Q: What surface does this 73-residue minibinder cover on its target, a peptidase C-terminal archaeal/bacterial domain-containing protein from Brevundimonas?

Target: MNYVTILAVATLGLAACSPSPSEPAAPAAEAPAAAPVAPAPSQAAVLPAVDMTAAKARVTPETTVEAVTLSGDGETTVTGEVRGYEAPAYVIPVAAGQTLKVTFKPGNTNLYMNVFDVADQGVAAHRGDVDGEDAVIQVQADGTYMIQPYQVRATARRGEAGSYSIVISRTSR

Starting binder: QDRIPGVDVEVYQTNTVVVNGKIRPAERIEYDEEEKVDIFFVEIDGVEYAVVAPDYDSPEKPYLRPPRESERQ

A: It covers a patch of strands, loops and short helices, where the target's aromatic F116, Y85 and Y150 lie among its positively charged R58, R127, R153 and R157. Every structure and binding effect here is a model's presumably reasonable guess, not a measurement.

Q: The first step mutates the binder with Y12D and I29T. What happens?

A: The predicted loss is large, with no reliable pose. Both are strand positions: Y12 originally rests against target F116, A124 and R127, and I29 against target Y85. Smaller, polar replacements plausibly give up that packing, though either could be responsible. The start remains the working design.

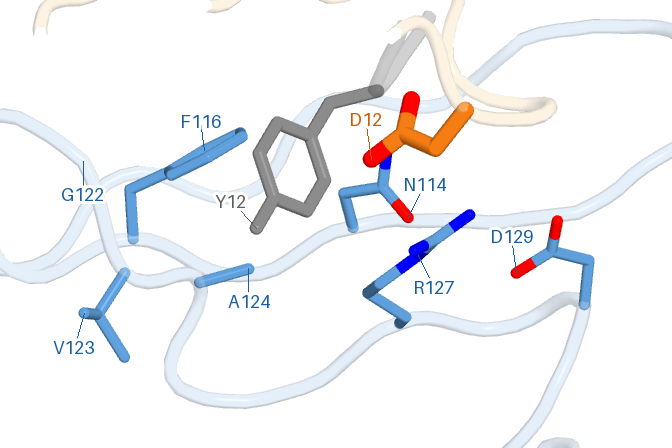
Y12D overlaid on the earlier pose near target F116, A124 and R127, with the old side chain gray, the new orange and target residues blue. Dashes in these pictures mark polar contacts in a single prediction; a bond that most other predictions lack is treated as absent in the text.

Q: What about the loop mutations T14G and Y56E?

A: The prediction is essentially level, so neither is kept. Glycine gives up threonine's packing against target Y85 and R153, while E56 forms a salt bridge with R153, which tyrosine only grazes. These effects may cancel.

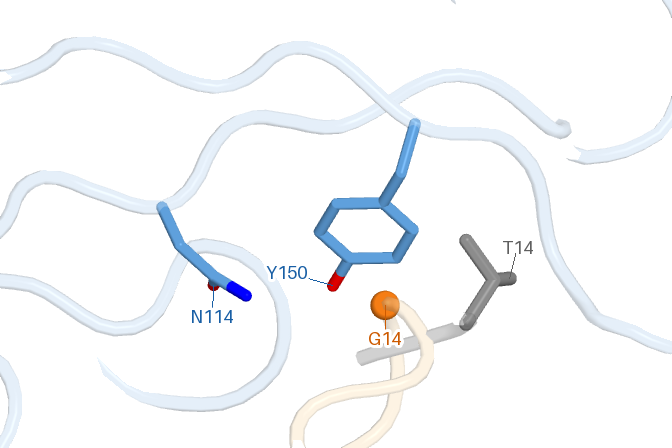
T14G near target N114 and Y150, with the old binder overlaid on the new pose.

Q: And T14G with T16F and D38E?

A: This outperforms the start in silico and becomes the working design. On the second strand, F16 packs against target F116, whereas threonine makes only glancing contacts. On the fourth, the longer E38 keeps aspartate's salt bridges to target R153 and R157 and its hydrogen bond to Y85, and adds packing on that ring. G14 sheds threonine's contacts, and binder Y12 leaves target F116. The added packing may help, but the credit is shared.

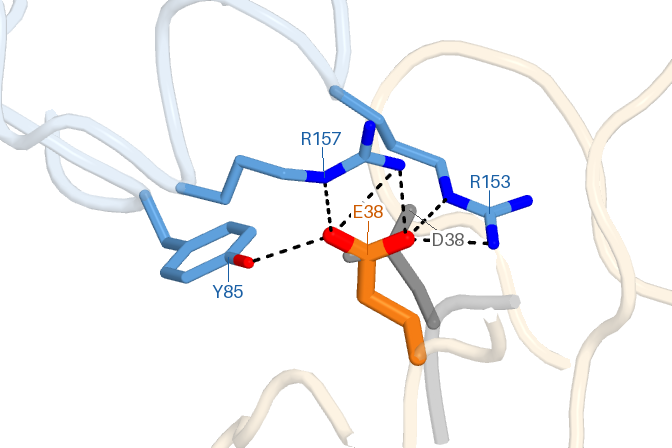
D38E beside target Y85, R153 and R157.

Q: How do Q13D, V18I and G21L fare?

A: They bring a predicted loss and are dropped. Binder Q13, in a loop, lies against target D129 and Y150. Aspartate there puts like charges together, a plausible cost, and the backbone hydrogen bond to target N114 disappears. Positions 18 and 21 only skim the target before and after.

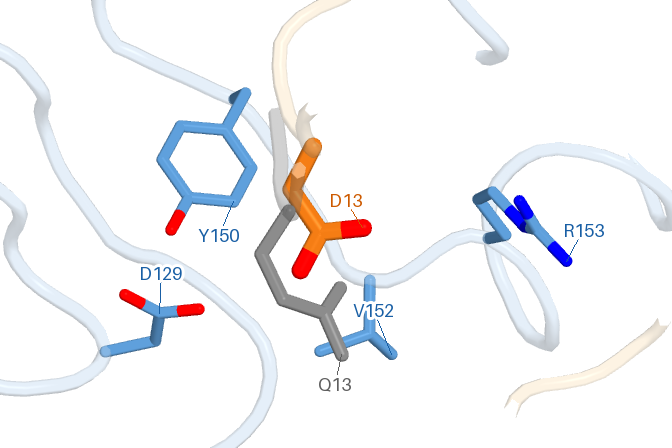
Q13D near target D129 and Y150.

Q: What comes of A26V with Y56E?

A: A predicted gain, and both join the working design. E56 keeps tyrosine's packing on target R153 and adds salt bridges to R153 and R157, while binder Q13 gains contact with target V152 and R153. Loop position 26 stays marginal, near target T60. Charge pairing is an attractive explanation, but Y56E is never tested alone, and its earlier combination is neutral.

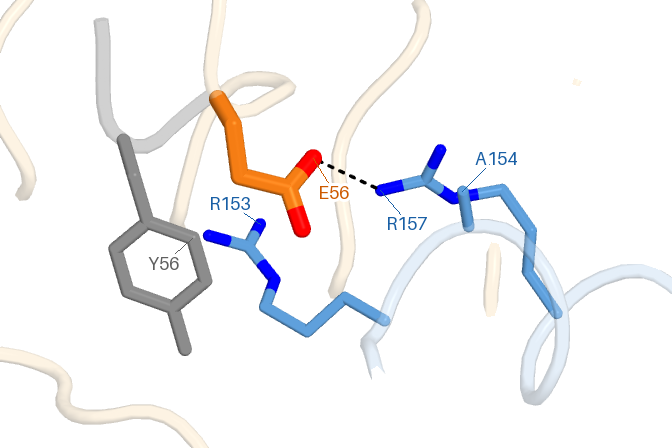
Y56E beside target R153 and R157.

Q: Suppose the step is F16L, I29W and E38D?

A: It underperforms badly in silico and is discarded. L16 still touches target F116 and R127, W29 keeps target Y85 and reaches E86, and D38 stops packing on Y85 but pairs with R157 as well as R153. These modest changes do not explain so large a drop.

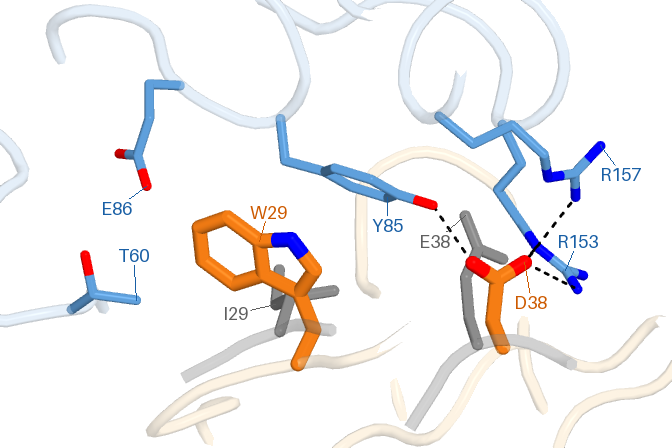
E38D and I29W near target Y85, E86, R153 and R157.

Q: What do Y12D, Y31Q and A53S do?

A: The result is a large predicted loss, leaving the working design unchanged. D12 replaces ring packing on target R127 with a salt bridge, but sits near the target's negative D129. Binder F16 also loses R127. On the strands, Q31 still packs against target R157, and S53 adds a hydrogen bond to target R153. The new polar bonds may not repay the lost rings and the repulsion.

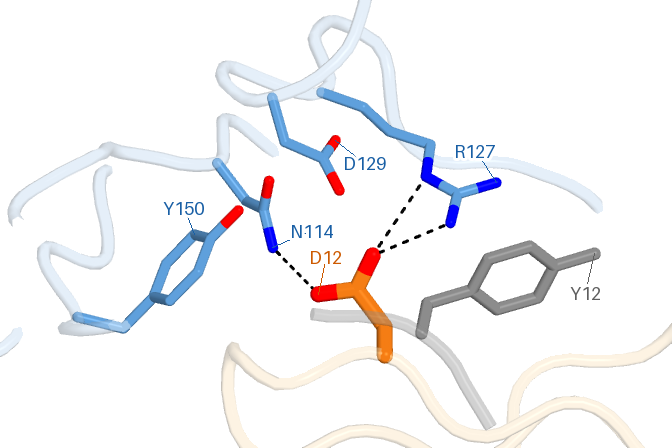
Y12D near target N114, R127 and D129.

Q: And E38W together with P54D?

A: In silico, the pair falls far behind and is not kept. Tryptophan packs on target Y85, R153 and R157 but loses glutamate's hydrogen bond and salt bridge. Position 54, on the fifth strand, loses its backbone hydrogen bond to R153. Weaker anchoring of that arginine is a likely cause.

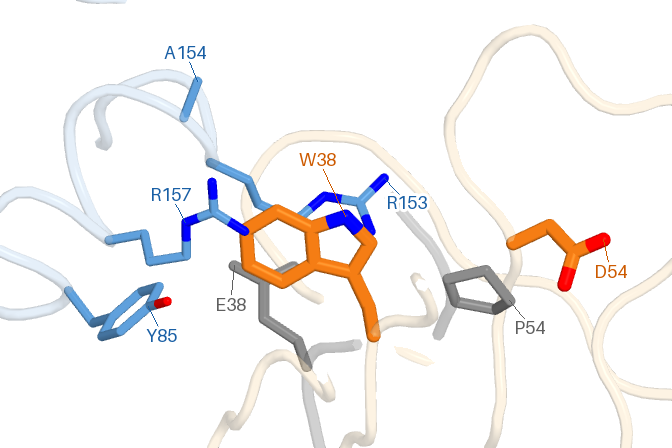
E38W and P54D near target Y85, R153 and R157.

Q: How does Q13H with A53I compare?

A: It underperforms by a wide margin in silico, so both are dropped. Histidine hydrogen-bonds to target D129 but lacks glutamine's contacts with V152 and R153, including a hydrogen bond to the R153 backbone. I53 retains alanine's backbone bond to R153. Glutamine's reach may matter, though isoleucine's bulk could also contribute.

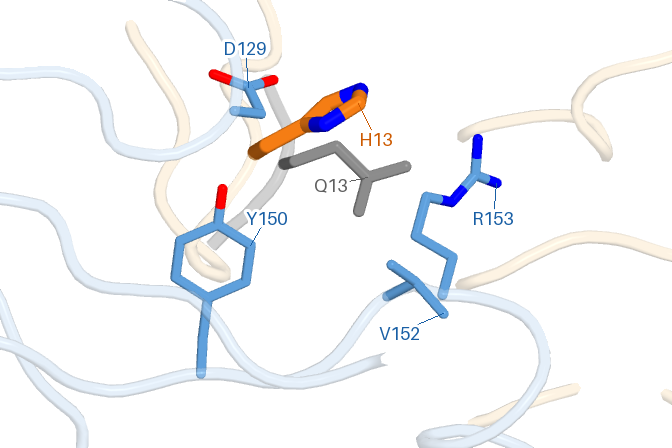
Q13H among target D129, Y150, V152 and R153.

Q: What follows from Y12R, Q13I and I23V?

A: A steep predicted loss, and none is retained. R12 replaces packing on target R127 with a nearby like charge. I13 loses target V152 and R153, and its side chain cannot hydrogen-bond. In a loop, the shorter V23 keeps its backbone bond to target Q121 but no longer reaches F116. Each could contribute.

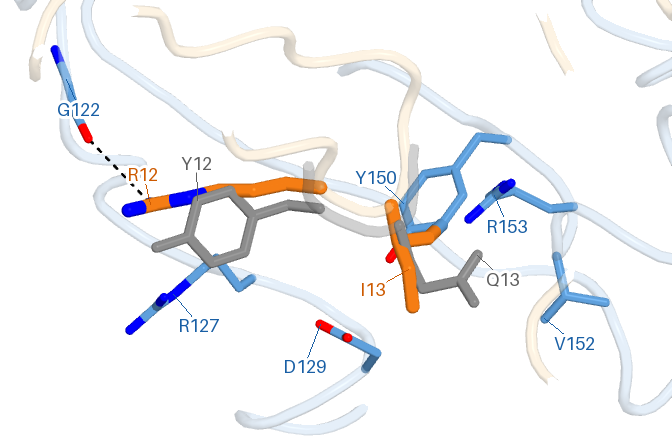
Q13I and Y12R near target R127, D129, Y150 and R153.

Q: What about E27L and E38D?

A: The predicted standing hardly moves, and the working design stays. Strand position 27 only brushes target T60, P61 and E62 with either residue. D38 loses packing on target R153 but keeps the salt bridge and the Y85 hydrogen bond, and also pairs with R157. Either acid seems acceptable, which points to F16L or I29W in the earlier step containing E38D.

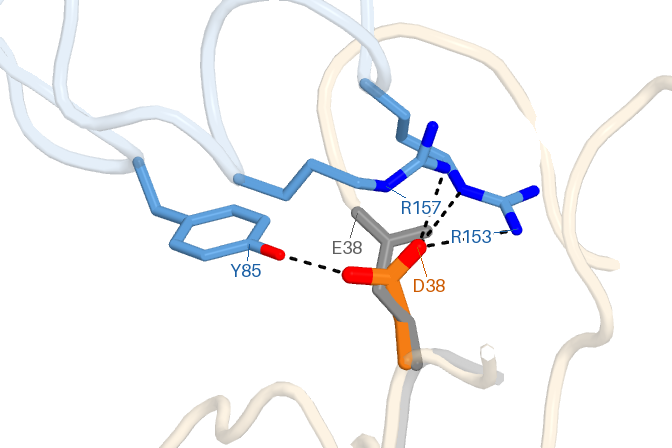
E38D beside target Y85, R153 and R157.

Q: And R28H with E38K?

A: This variant suffers a large predicted loss, has no dependable pose and is set aside. Binder R28, on the third strand, has only a faint contact with target T60 to lose. Lysine at 38 would put a positive charge where glutamate pairs with target R153, making repulsion the likelier cause.

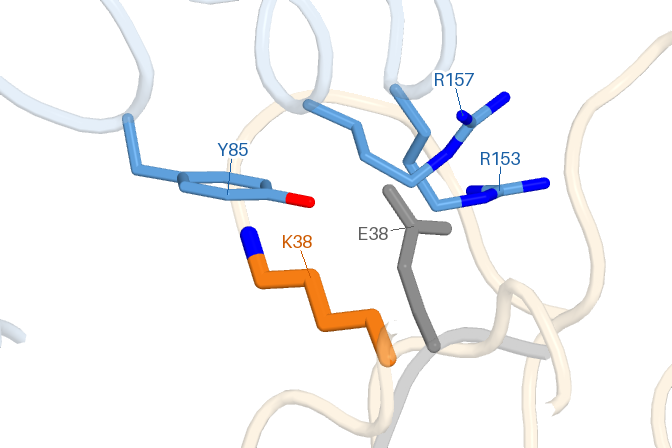
E38K near target Y85, R153 and R157.

Q: How do V19I and E27L turn out?

A: There is no appreciable predicted change, and neither is adopted. Strand position 19 has no stable target contact with either side chain, and 27 remains at the fringe. Binder Q13 loses its packing on target R153 without evident cost.

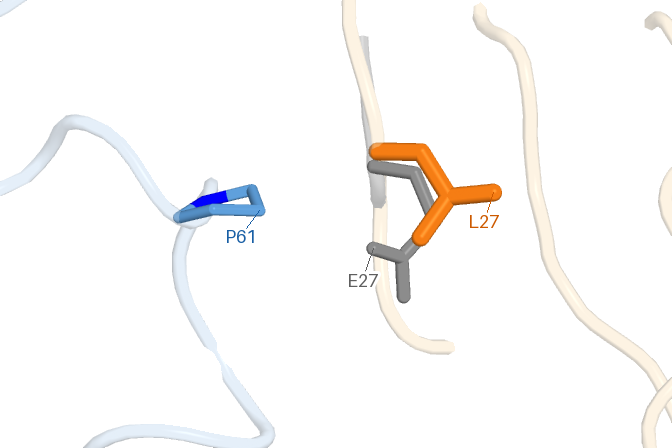
E27L near target P61.

Q: What happens with Y12E and E38L?

A: They heavily underperform the working design in silico and are dropped. E12 keeps packing on target R127 and adds a salt bridge, though binder F16 loses that arginine. L38 still touches target R153 but loses the salt bridge and all contact with Y85. An acid at 12 apparently cannot make up for these losses.

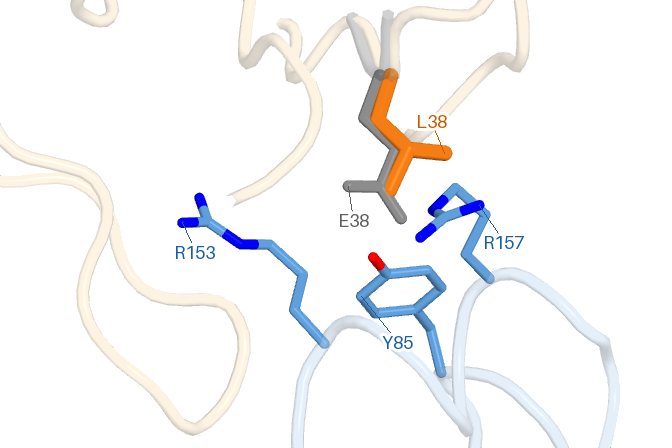
E38L near target Y85, R153 and R157, with the old binder overlaid on the new pose.

Q: And Q13T, E27N and E38F?

A: The predicted loss is large, so the working design stands. T13 hydrogen-bonds to target D129 and Y150 but falls short of V152 and R153, while N27 stays peripheral. F38 packs on target Y85, R153 and R157 without glutamate's polar bonds. Binder A53 and P54 lose their backbone bonds to R153, and E56 its bridge to R157, suggesting that the network around these arginines loosens.

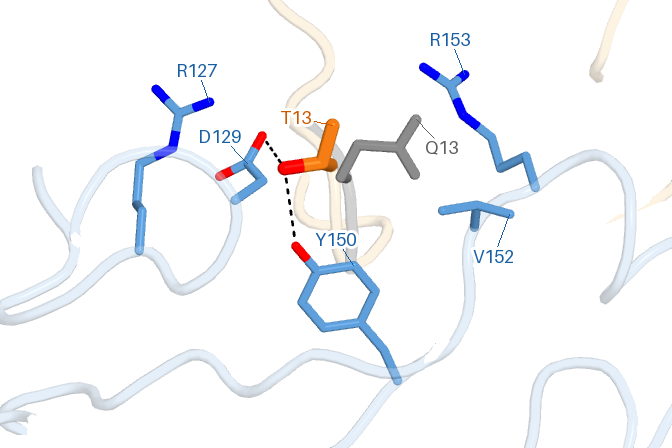
Q13T among target D129, Y150, V152 and R153.

Q: Which design is best overall?

A: The one carrying T14G, T16F, A26V, D38E and Y56E. It far outperforms the start in silico, with a confidently predicted interface.

Final binder: QDRIPGVDVEVYQGNFVVVNGKIRPVERIEYDEEEKVEIFFVEIDGVEYAVVAPDEDSPEKPYLRPPRESERQ

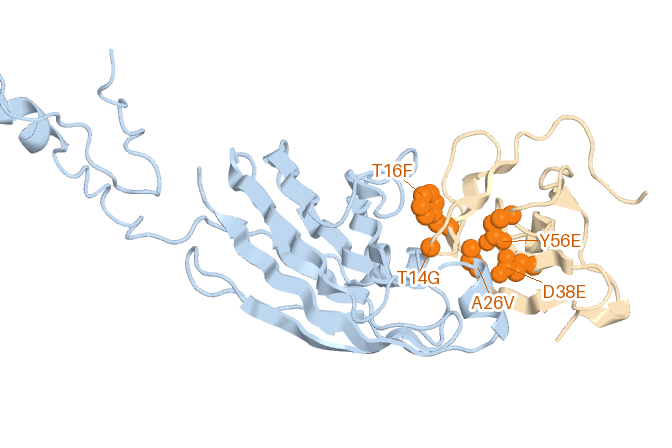
The final complex, with the target pale blue, the binder pale orange and side chains differing from the start as orange spheres.

Q: What does this target want from a binder?

A: The predictions favor acids around target R153 and R157: glutamate or aspartate at binder 38, which also hydrogen-bonds to target Y85, supported by D55, E56 and backbone bonds from A53 and P54. They favor glutamine at binder 13, spanning target D129 to R153. Packing comes from binder Y12 and F16 on target R127, F16 and I23 on target F116, I29 on target Y85, and Y31 on target R157. Binder 19 and 27 look tolerant.

The predictions disfavor positive or hydrophobic residues at 38, charged replacements for Y12, and an acid or shorter reach at 13. Because mutations always come in groups, these single-position preferences remain inferences.